# Fitting a nanobody to the helix and loop of YgiN

A proline sits on a loop of the quinol monooxygenase YgiN, and our nanobody gathers its framework side chains around it. Beside that loop runs a helical stretch where charged and hydrophobic residues intermingle. Every structure here is computed, and so is the direction of each binding change; no measurement confirms either.

Here is the target: MIKVVAHNFVRDGCLSEFLAVVKTLVEETNSLDPGCLSYAMYQDLSDPLRVTCIEEWASEETMNSHLKSAHFRKSVEDLLPYCAKPTEASLYKKLF

Here is the starting nanobody: EVQLVESGGGLVQAGGSLRLSCVASGITDDRDFLAWYRQPPGNERDWVATISERSTKYADSVKGRFTVSRDNAKNTLYLQMNSLEPEDTATYYCWDIIYNIWGQGTLVTVSS

Folding the sequences together gives this model.
């Protein structure tokens, strides 16, 4: 089981465009990706331009299949112009 | 292990051209989704261009001046930079977006 925390840094003035793309991404990931246990976007309470995806995958294999999917790759293509800097992601295994 | 290595940077006068290369070594399958980023001195890395199997896209600041292309036989991504301006001065990075793999960077200095 893999937990992912992916921080996105949205470009000022681009929040609406960013959110429209990631809303579709969340919907498609939950409906199309086997092994997706949890996939949701969260807005930082202090900085509305910080939008974080928190994910849980049954295995590294299921997570890698998501990264190769057409819907993920399309969403990433569409998001990059709206980001102020590259996404920062960390992967975790559950200890407890 | 996969590495990305950029080359082709250097000092050029405003109005000049450079062609950057990014060579992928230790290839894993599905390395067809790559981007160029640049980091001006004292600033964050900023998106320049993306190439995927579906499209190419460019930042507004470089559109019409820069062209990204790929030679899959050589596992090489190119960035052709024309009509260079001093504001294009930066370290240029190649990035595999999906697996979060960065090259070491190649410095481009555009003098006025």
């Amino acid at each position: 089981m893999i937990k992912v925390v992916a921080h996105n840094f949205v470009r000022d003035g681009c929040l609406s465009e960013f959110l429209a793309v990631v809303k579709t991404l969340v919907e498609e990931t939950n409906s199309l990706d086997p092994g997706c246990l949890s996939y949701a976007m969260y807005q930082d309470l202090s900085d509305p331009l910080r939008v974080t995806c928190i994910e849980e995958w049954a295995s590294e294999e299921t997570m890698n299949s998501h990264l190769k999917s057409a819907h993920f790759r399309k969403s990433v293509e569409d998001l990059l112009p709206y980001c102020a800097k590259p996404t920062e992601a960390s992967l975790y295994k559950k200890l407890f | 292990e996969v590495q990305l290595v950029e080359s082709g940077g250097g000092l050029v006068q405003a109005g000049g051209s450079l062609r950057l290369s990014c060579v992928a070594s230790g290839i894993t399958d599905d390395r067809d989704f790559l981007a160029w980023y640049r980091q001006p001195p004292g600033n964050e890395r900023d998106w320049v261009a993306t190439i995927s199997e579906r499209s190419t896209k460019y930042a507004d600041s470089v559109k019409g001046r820069f062209t990204v292309s790929r030679d899959n036989a050589k596992n090489t991504l190119y960035l052709q930079m024309n009509s260079l301006e001093p504001e294009d001065t930066a370290t240029y990075y190649c990035w595999d977006i999906i697996y979060n793999i960065w090259g070491q960077g190649t410095l481009v200095t555009v003098s006025s």

Numbering runs sequentially along each chain, with no antibody scheme. The proline is the target's P86, enclosed by the binder's Y37, R45, W95 and W102. Nearby, the binder's E44 and D46 pair with the target's K85 and R11, while its W47 lies against the target's L80 and P81. The binder's CDR loops cover the helical stretch.

We build each design on the best so far, the reference, and compare the two. The starting nanobody is our first reference.

## The helical face around R73 and V76

We begin with D30E+T50G, and predicted affinity falls sharply. In the reference, the binder's D30 only grazes the target's R73, as its T50 does the target's L80. The new design has no reliable bound arrangement, and such light contacts hardly explain why. Glycine may loosen the strand leading into CDR2, but we cannot separate the substitutions.

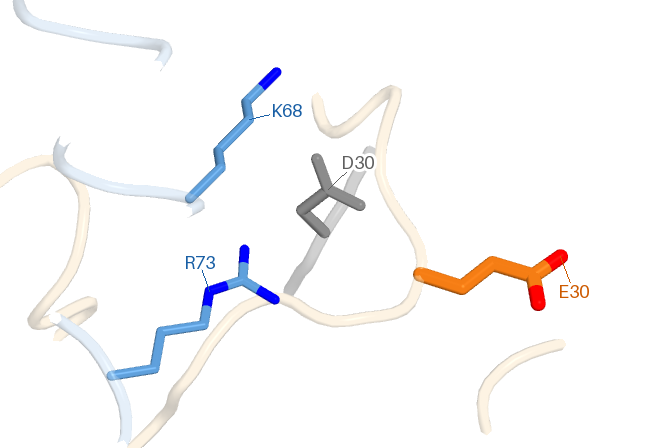
D30E is shown near target K68 and R73, with the old side chain gray, the new one orange and the target's residues blue. Only one of the repeated predictions is pictured each time, with dashes for its possible hydrogen bonds; the text follows the consensus of the predictions, so the two can differ.

With D32Y+I98Y, predicted affinity falls. Binder position 32 gives up its salt bridge to the target's R73. At 98, isoleucine rests on the target's L67 and F72, whereas tyrosine lies against the target's K68 and hydrogen-bonds to it. Leaving that hydrophobic patch is a plausible cost.

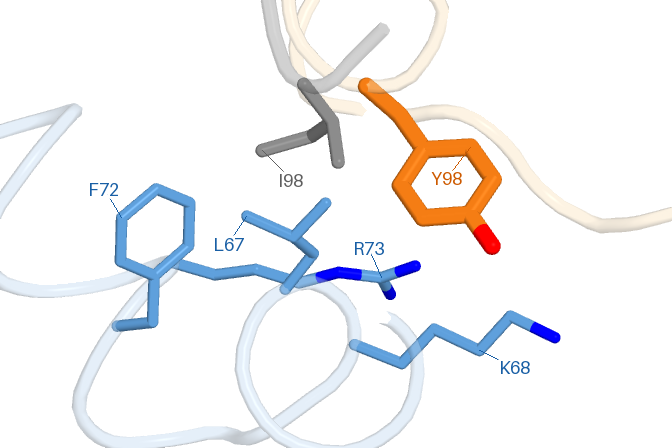
I98Y is shown with target L67, K68, F72 and R73.

Y99T leaves predicted affinity about level. The tyrosine merely brushes the target's K68, and threonine finds no lasting partner. The bridge from binder D32 to target R73 also disappears, a hint that it contributes little. We keep the reference.

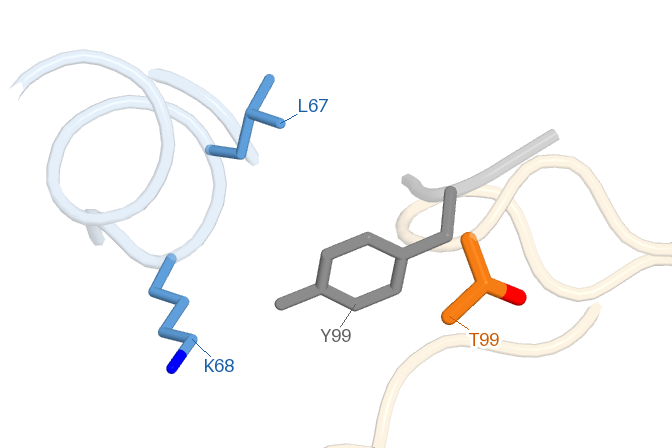
Y99T appears beside target L67 and K68.

Now take D32L alone: predicted affinity is essentially unchanged. Leucine loses the bridge to the target's R73 and makes no stable contact, though the binder's I98 now leans on that arginine. An exposed salt bridge competes with water, which may be why this one seems replaceable. The reference stays.

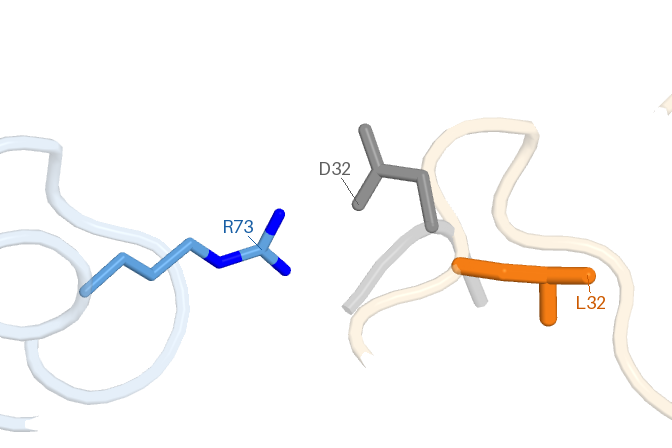
D32L is drawn with target R73.

For R54S+K57G+I97L, predicted affinity falls. The new serine hydrogen-bonds to the target's E77, but glycine drops the salt bridge to its D78, and leucine loses isoleucine's hold on its V76. The binder also shifts, taking its Y37 and E44 off the target loop as its W47 moves on. The gains apparently do not cover the losses.

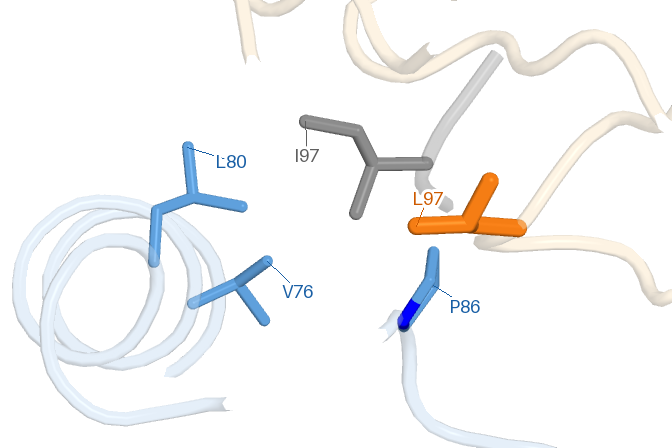
I97L is shown among target V76, L80 and P86.

Predicted affinity falls steeply with F33Y+Y99S. The binder's F33 normally lies across the target's R73, V76 and E77, while its Y99 is peripheral. No dependable complex emerges, so we can only suspect that the added hydroxyl at 33 fits poorly against the helix.

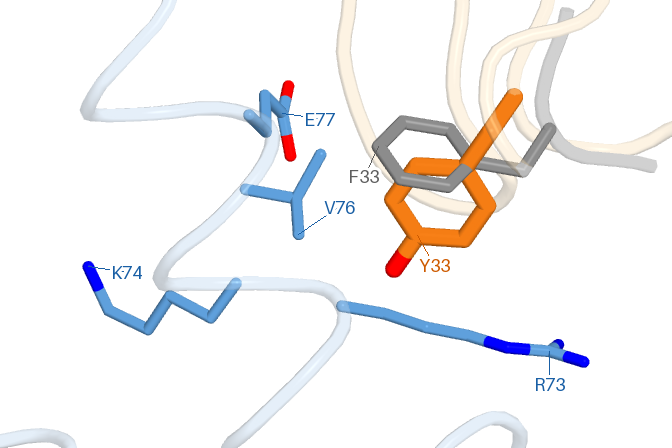
F33Y is shown against target R73, K74, V76 and E77.

Next comes I97W, and predicted affinity falls a long way. Isoleucine sits against the target's V76; with tryptophan, the binder cannot be placed with confidence. This single substitution suggests there is too little room for a large double ring.

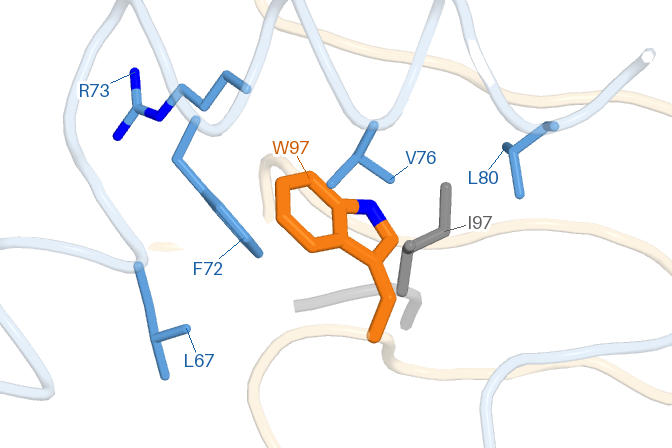
I97W appears with target L67, F72, R73, V76 and L80.

## CDR2 and the acidic pair E77 and D78

With S55L+K57A+Y99Q, predicted affinity falls. Leucine gains contact with the target's E77 and L80, but alanine cannot bridge to its D78, and glutamine holds nothing. The binder moves, its E44 and R45 leaving the target loop as its W47 arrives. Better local packing may come at the framework's expense.

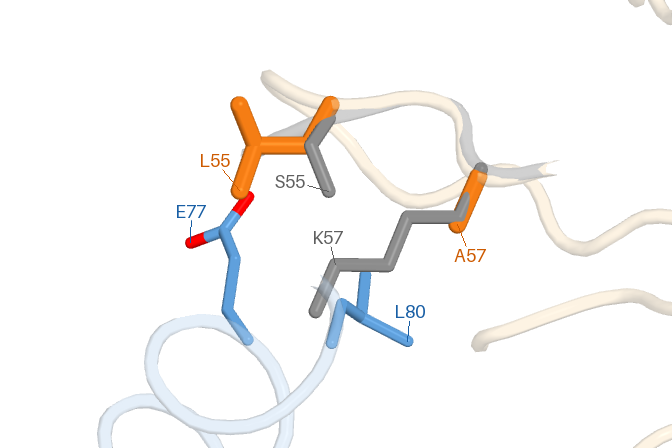
S55L+K57A is shown with target E77 and L80, the old binder overlaid on the new pose.

Try S52G by itself, and predicted affinity falls. Serine's hydroxyl donates a hydrogen bond to the target's E77, which glycine scarcely reaches. The binder's E44 also loses its packing against the target's K85. The hydrogen bond probably matters, though glycine's flexibility could contribute.

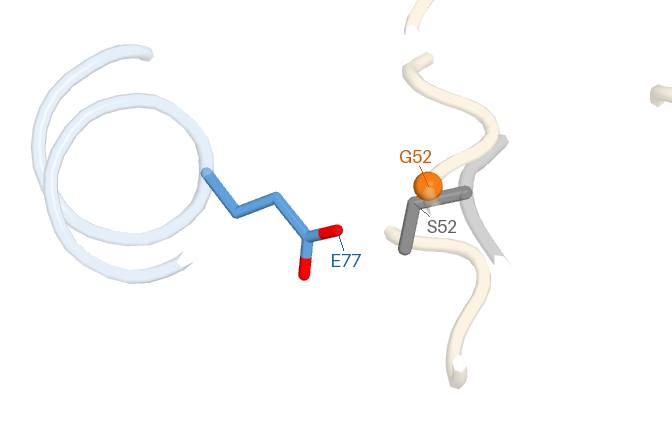
S52G is drawn beside target E77.

F33Y+R54Q+I97V brings a large fall in predicted affinity. The binder's R54 has no regular partner, but its F33 and I97 both rest on the target's V76. As in the earlier design containing F33Y, no trustworthy placement results. Suspicion of tyrosine grows, although neither design isolates it.

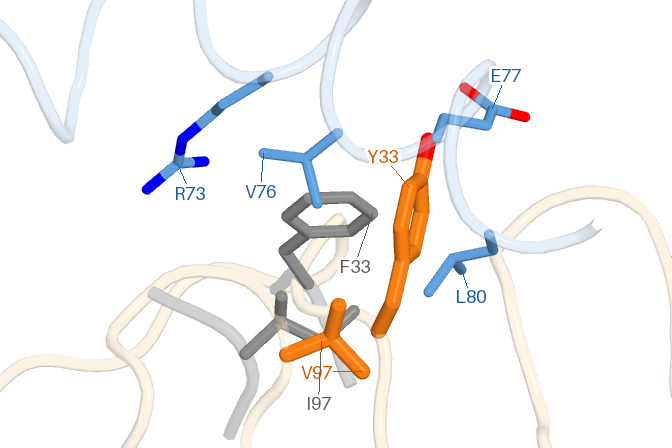
F33Y and I97V are shown with target R73, V76, E77 and L80.

On making D30Y+S52K+K57N, we see predicted affinity fall sharply. This replaces both the serine bonded to the target's E77 and the lysine paired with its D78. Disturbing both may be too much, but we have no credible complex to inspect.

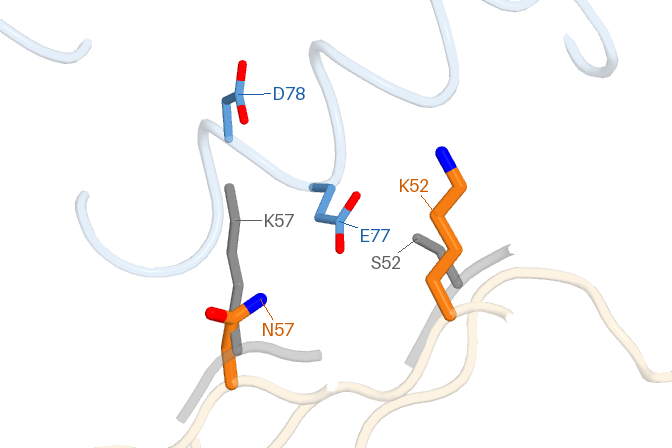
S52K and K57N appear with target E77 and D78.

With D29E+K57R, predicted affinity rises. Binder position 29 has no consistent contact before or after. Arginine at 57 trades the bridge to the target's D78 for packing on its L80 and P81 and a hydrogen bond to the L80 backbone, despite approaching the target's positive R11.

The binder shifts too: its F33 reaches target L80, and its W47 replaces its Y37 and E44 on the target loop. Arginine's broad, hydrogen-bonding tip is a plausible help, but credit belongs to the pair. Both substitutions enter the new reference.

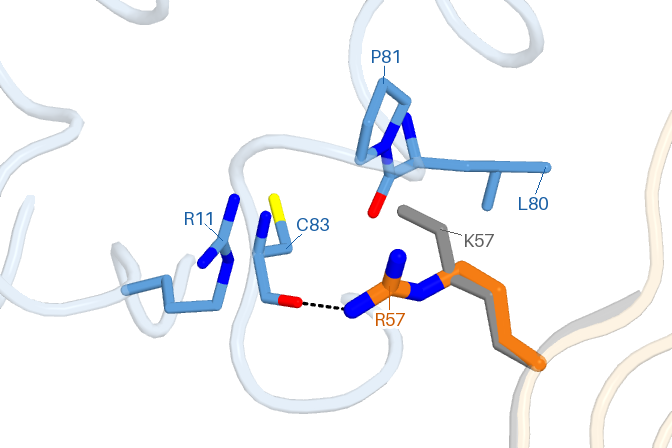
K57R is shown with target R11, L80, P81 and C83, the old binder overlaid on the new pose.

After R54Y, predicted affinity holds roughly steady. In this reference the binder's R54 lies against the target's E77; tyrosine only skims that residue and the target's A70. The framework returns to its earlier loop contacts, with no evident net benefit, and we retain the reference.

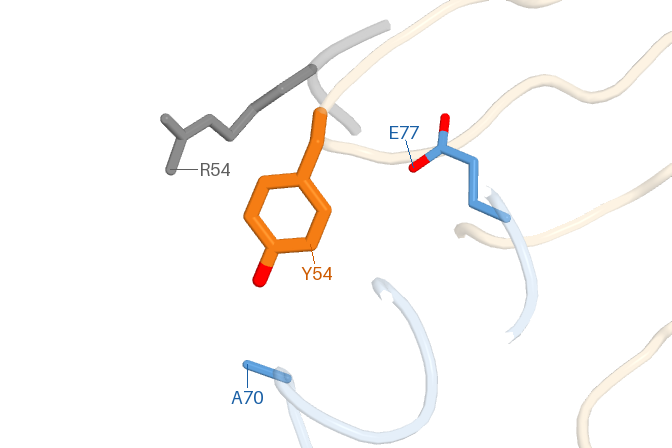
R54Y is shown near target A70 and E77, the old binder superimposed on the new pose.

Predicted affinity falls with D32L+R54D. Leucine loses the bridge to the target's R73, aspartate loses contact with its E77, and the framework again slides back. Since D32L alone is neutral on the starting nanobody, we might suspect the negative charge near the acidic pair, at least in this background.

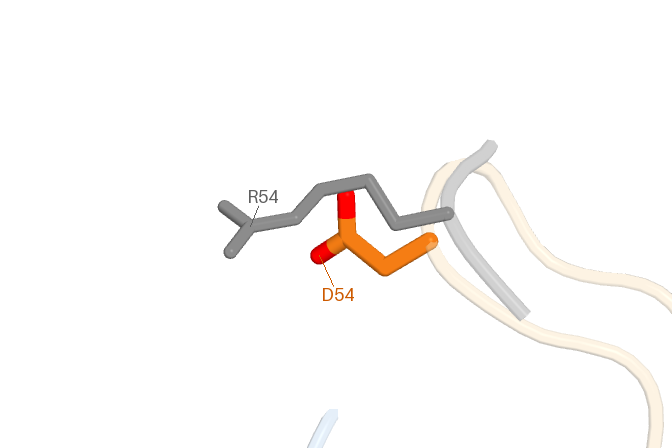
R54D is shown with the old binder overlaid on the new pose and no target residue close enough to draw.

For D32T+S55R+Y99L, predicted affinity falls heavily. Threonine hydrogen-bonds to the target's R73, and arginine bridges to its E77. However, the binder's Y99, which in this reference touches target L67 and hydrogen-bonds to target R73, gives way to an unengaged leucine. The binder's F33 and I97 also lose target L80 and P86, respectively. New polar bonds seem a poor exchange for that packing.

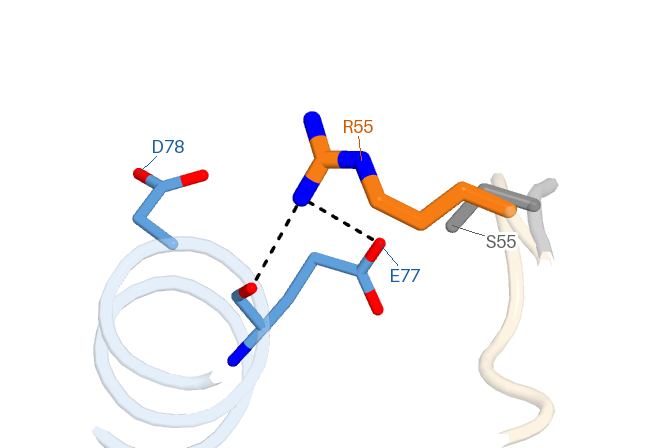
S55R appears with target E77 and D78, the old binder laid over the new pose.

## The CDR loops along K68 to D78

Now consider F33L: predicted affinity rises. Leucine keeps phenylalanine's contacts with the target's R73, V76 and E77 but releases its L80. The binder shifts, returning its Y37 and E44 to the target loop in place of its W47, and its R57 now bridges to the target's D78. A smaller hydrophobic side chain may let helix and loop contacts fit together better. This becomes the reference.

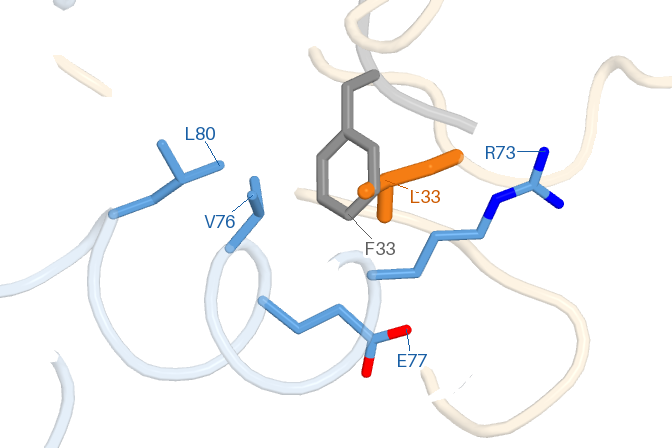
F33L is shown against target R73, V76, E77 and L80.

With S52T+R57K+I98M, predicted affinity falls steeply. Threonine loses serine's hydrogen bond to the target's E77. Lysine keeps the bridge to target D78 but loses arginine's bond to the E77 backbone. Methionine leaves the target's L67 and F72 for its K68, and the binder's W95 comes off target P86. Each substitution looks conservative, yet each removes a specific interaction; we cannot apportion the cost.

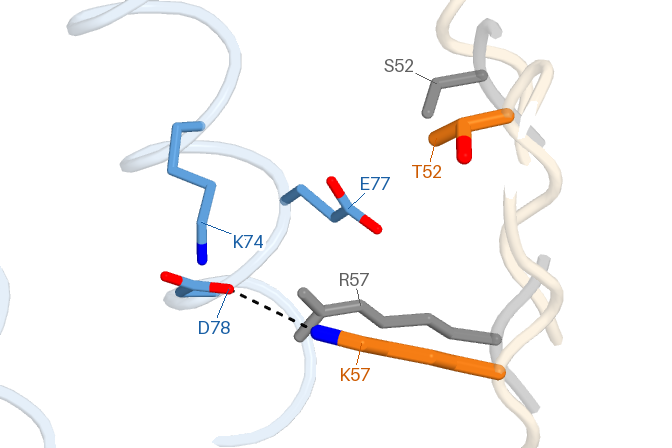
R57K and S52T are drawn with target K74, E77 and D78.

D32L+R54D+N100D makes predicted affinity rise. Here the binder's D32 bridges to the target's R73 but also sits near its negative E77. Leucine removes both interactions and rests against the target's K68. The binder's D54 gives up arginine's bridge to target E77, and position 100 has no persistent contact either way.

Relief of repulsion may help. But D32L+R54D lowers predicted affinity in the earlier background, so the difference could lie in F33L, N100D or both. We carry all three substitutions into the reference.

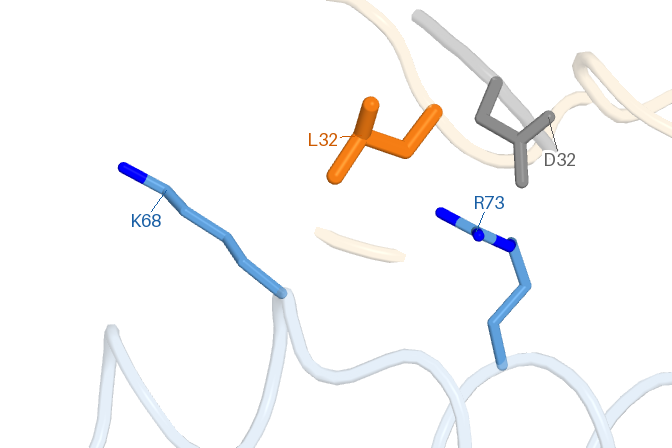
D32L is shown with target K68 and R73.

With E29D+S52K+W95M, predicted affinity falls. The binder's E29 now bridges to the target's K68, a contact the shorter aspartate loses. Lysine gains a bridge to target E77, but methionine loses tryptophan's contact with target P86, and the binder's L32 and L33 shed helical contacts. Again, lost packing may outweigh a new charge pair.

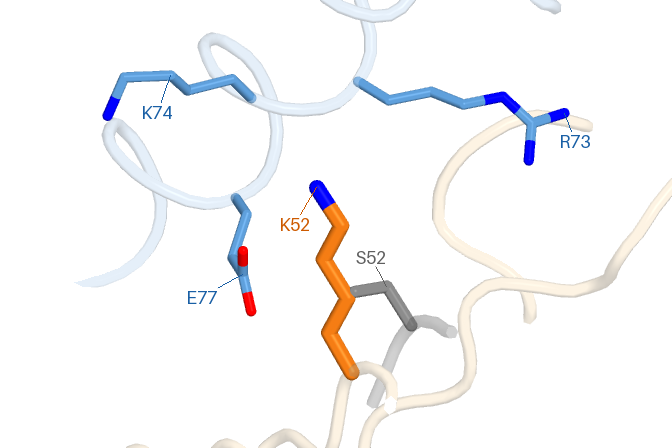
S52K appears beside target R73, K74 and E77.

## The whole interface

The best design is the reference carrying D29E+D32L+F33L+R54D+K57R+N100D. Its predicted affinity rises far above the start's, and its interface is modelled with confidence.

Here is its sequence: EVQLVESGGGLVQAGGSLRLSCVASGITEDRLLLAWYRQPPGNERDWVATISEDSTRYADSVKGRFTVSRDNAKNTLYLQMNSLEPEDTATYYCWDIIYDIWGQGTLVTVSS

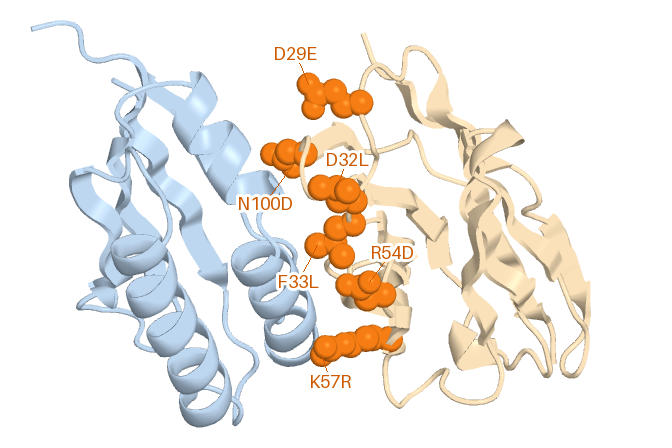
The final complex shows the target in pale blue and the binder in pale orange, with side chains that differ from the start as orange spheres.

So what does this target want? At its loop, the predictions favor keeping the binder's Y37, R45, W95 and W102 around target P86. They retain acidic binder residues at 44 and 46 facing target K85 and R11, and binder W47 on target L80 and P81. Of these positions only 95 is varied, and never alone.

Along the helix, they favor moderately sized aliphatic side chains: binder L33 and I97 over target V76, and binder I98 on target L67 and F72. At the target's E77 and D78, they favor a small hydrogen-bond donor, serine, at binder position 52 and arginine at 57. The binder's E29 and L32 meet target K68, though their individual benefits remain unresolved.

The predictions argue against tryptophan at binder position 97 and glycine at 52. Less directly, they disfavor tyrosine at 33, short side chains at 57, and adding salt bridges at the expense of hydrophobic packing.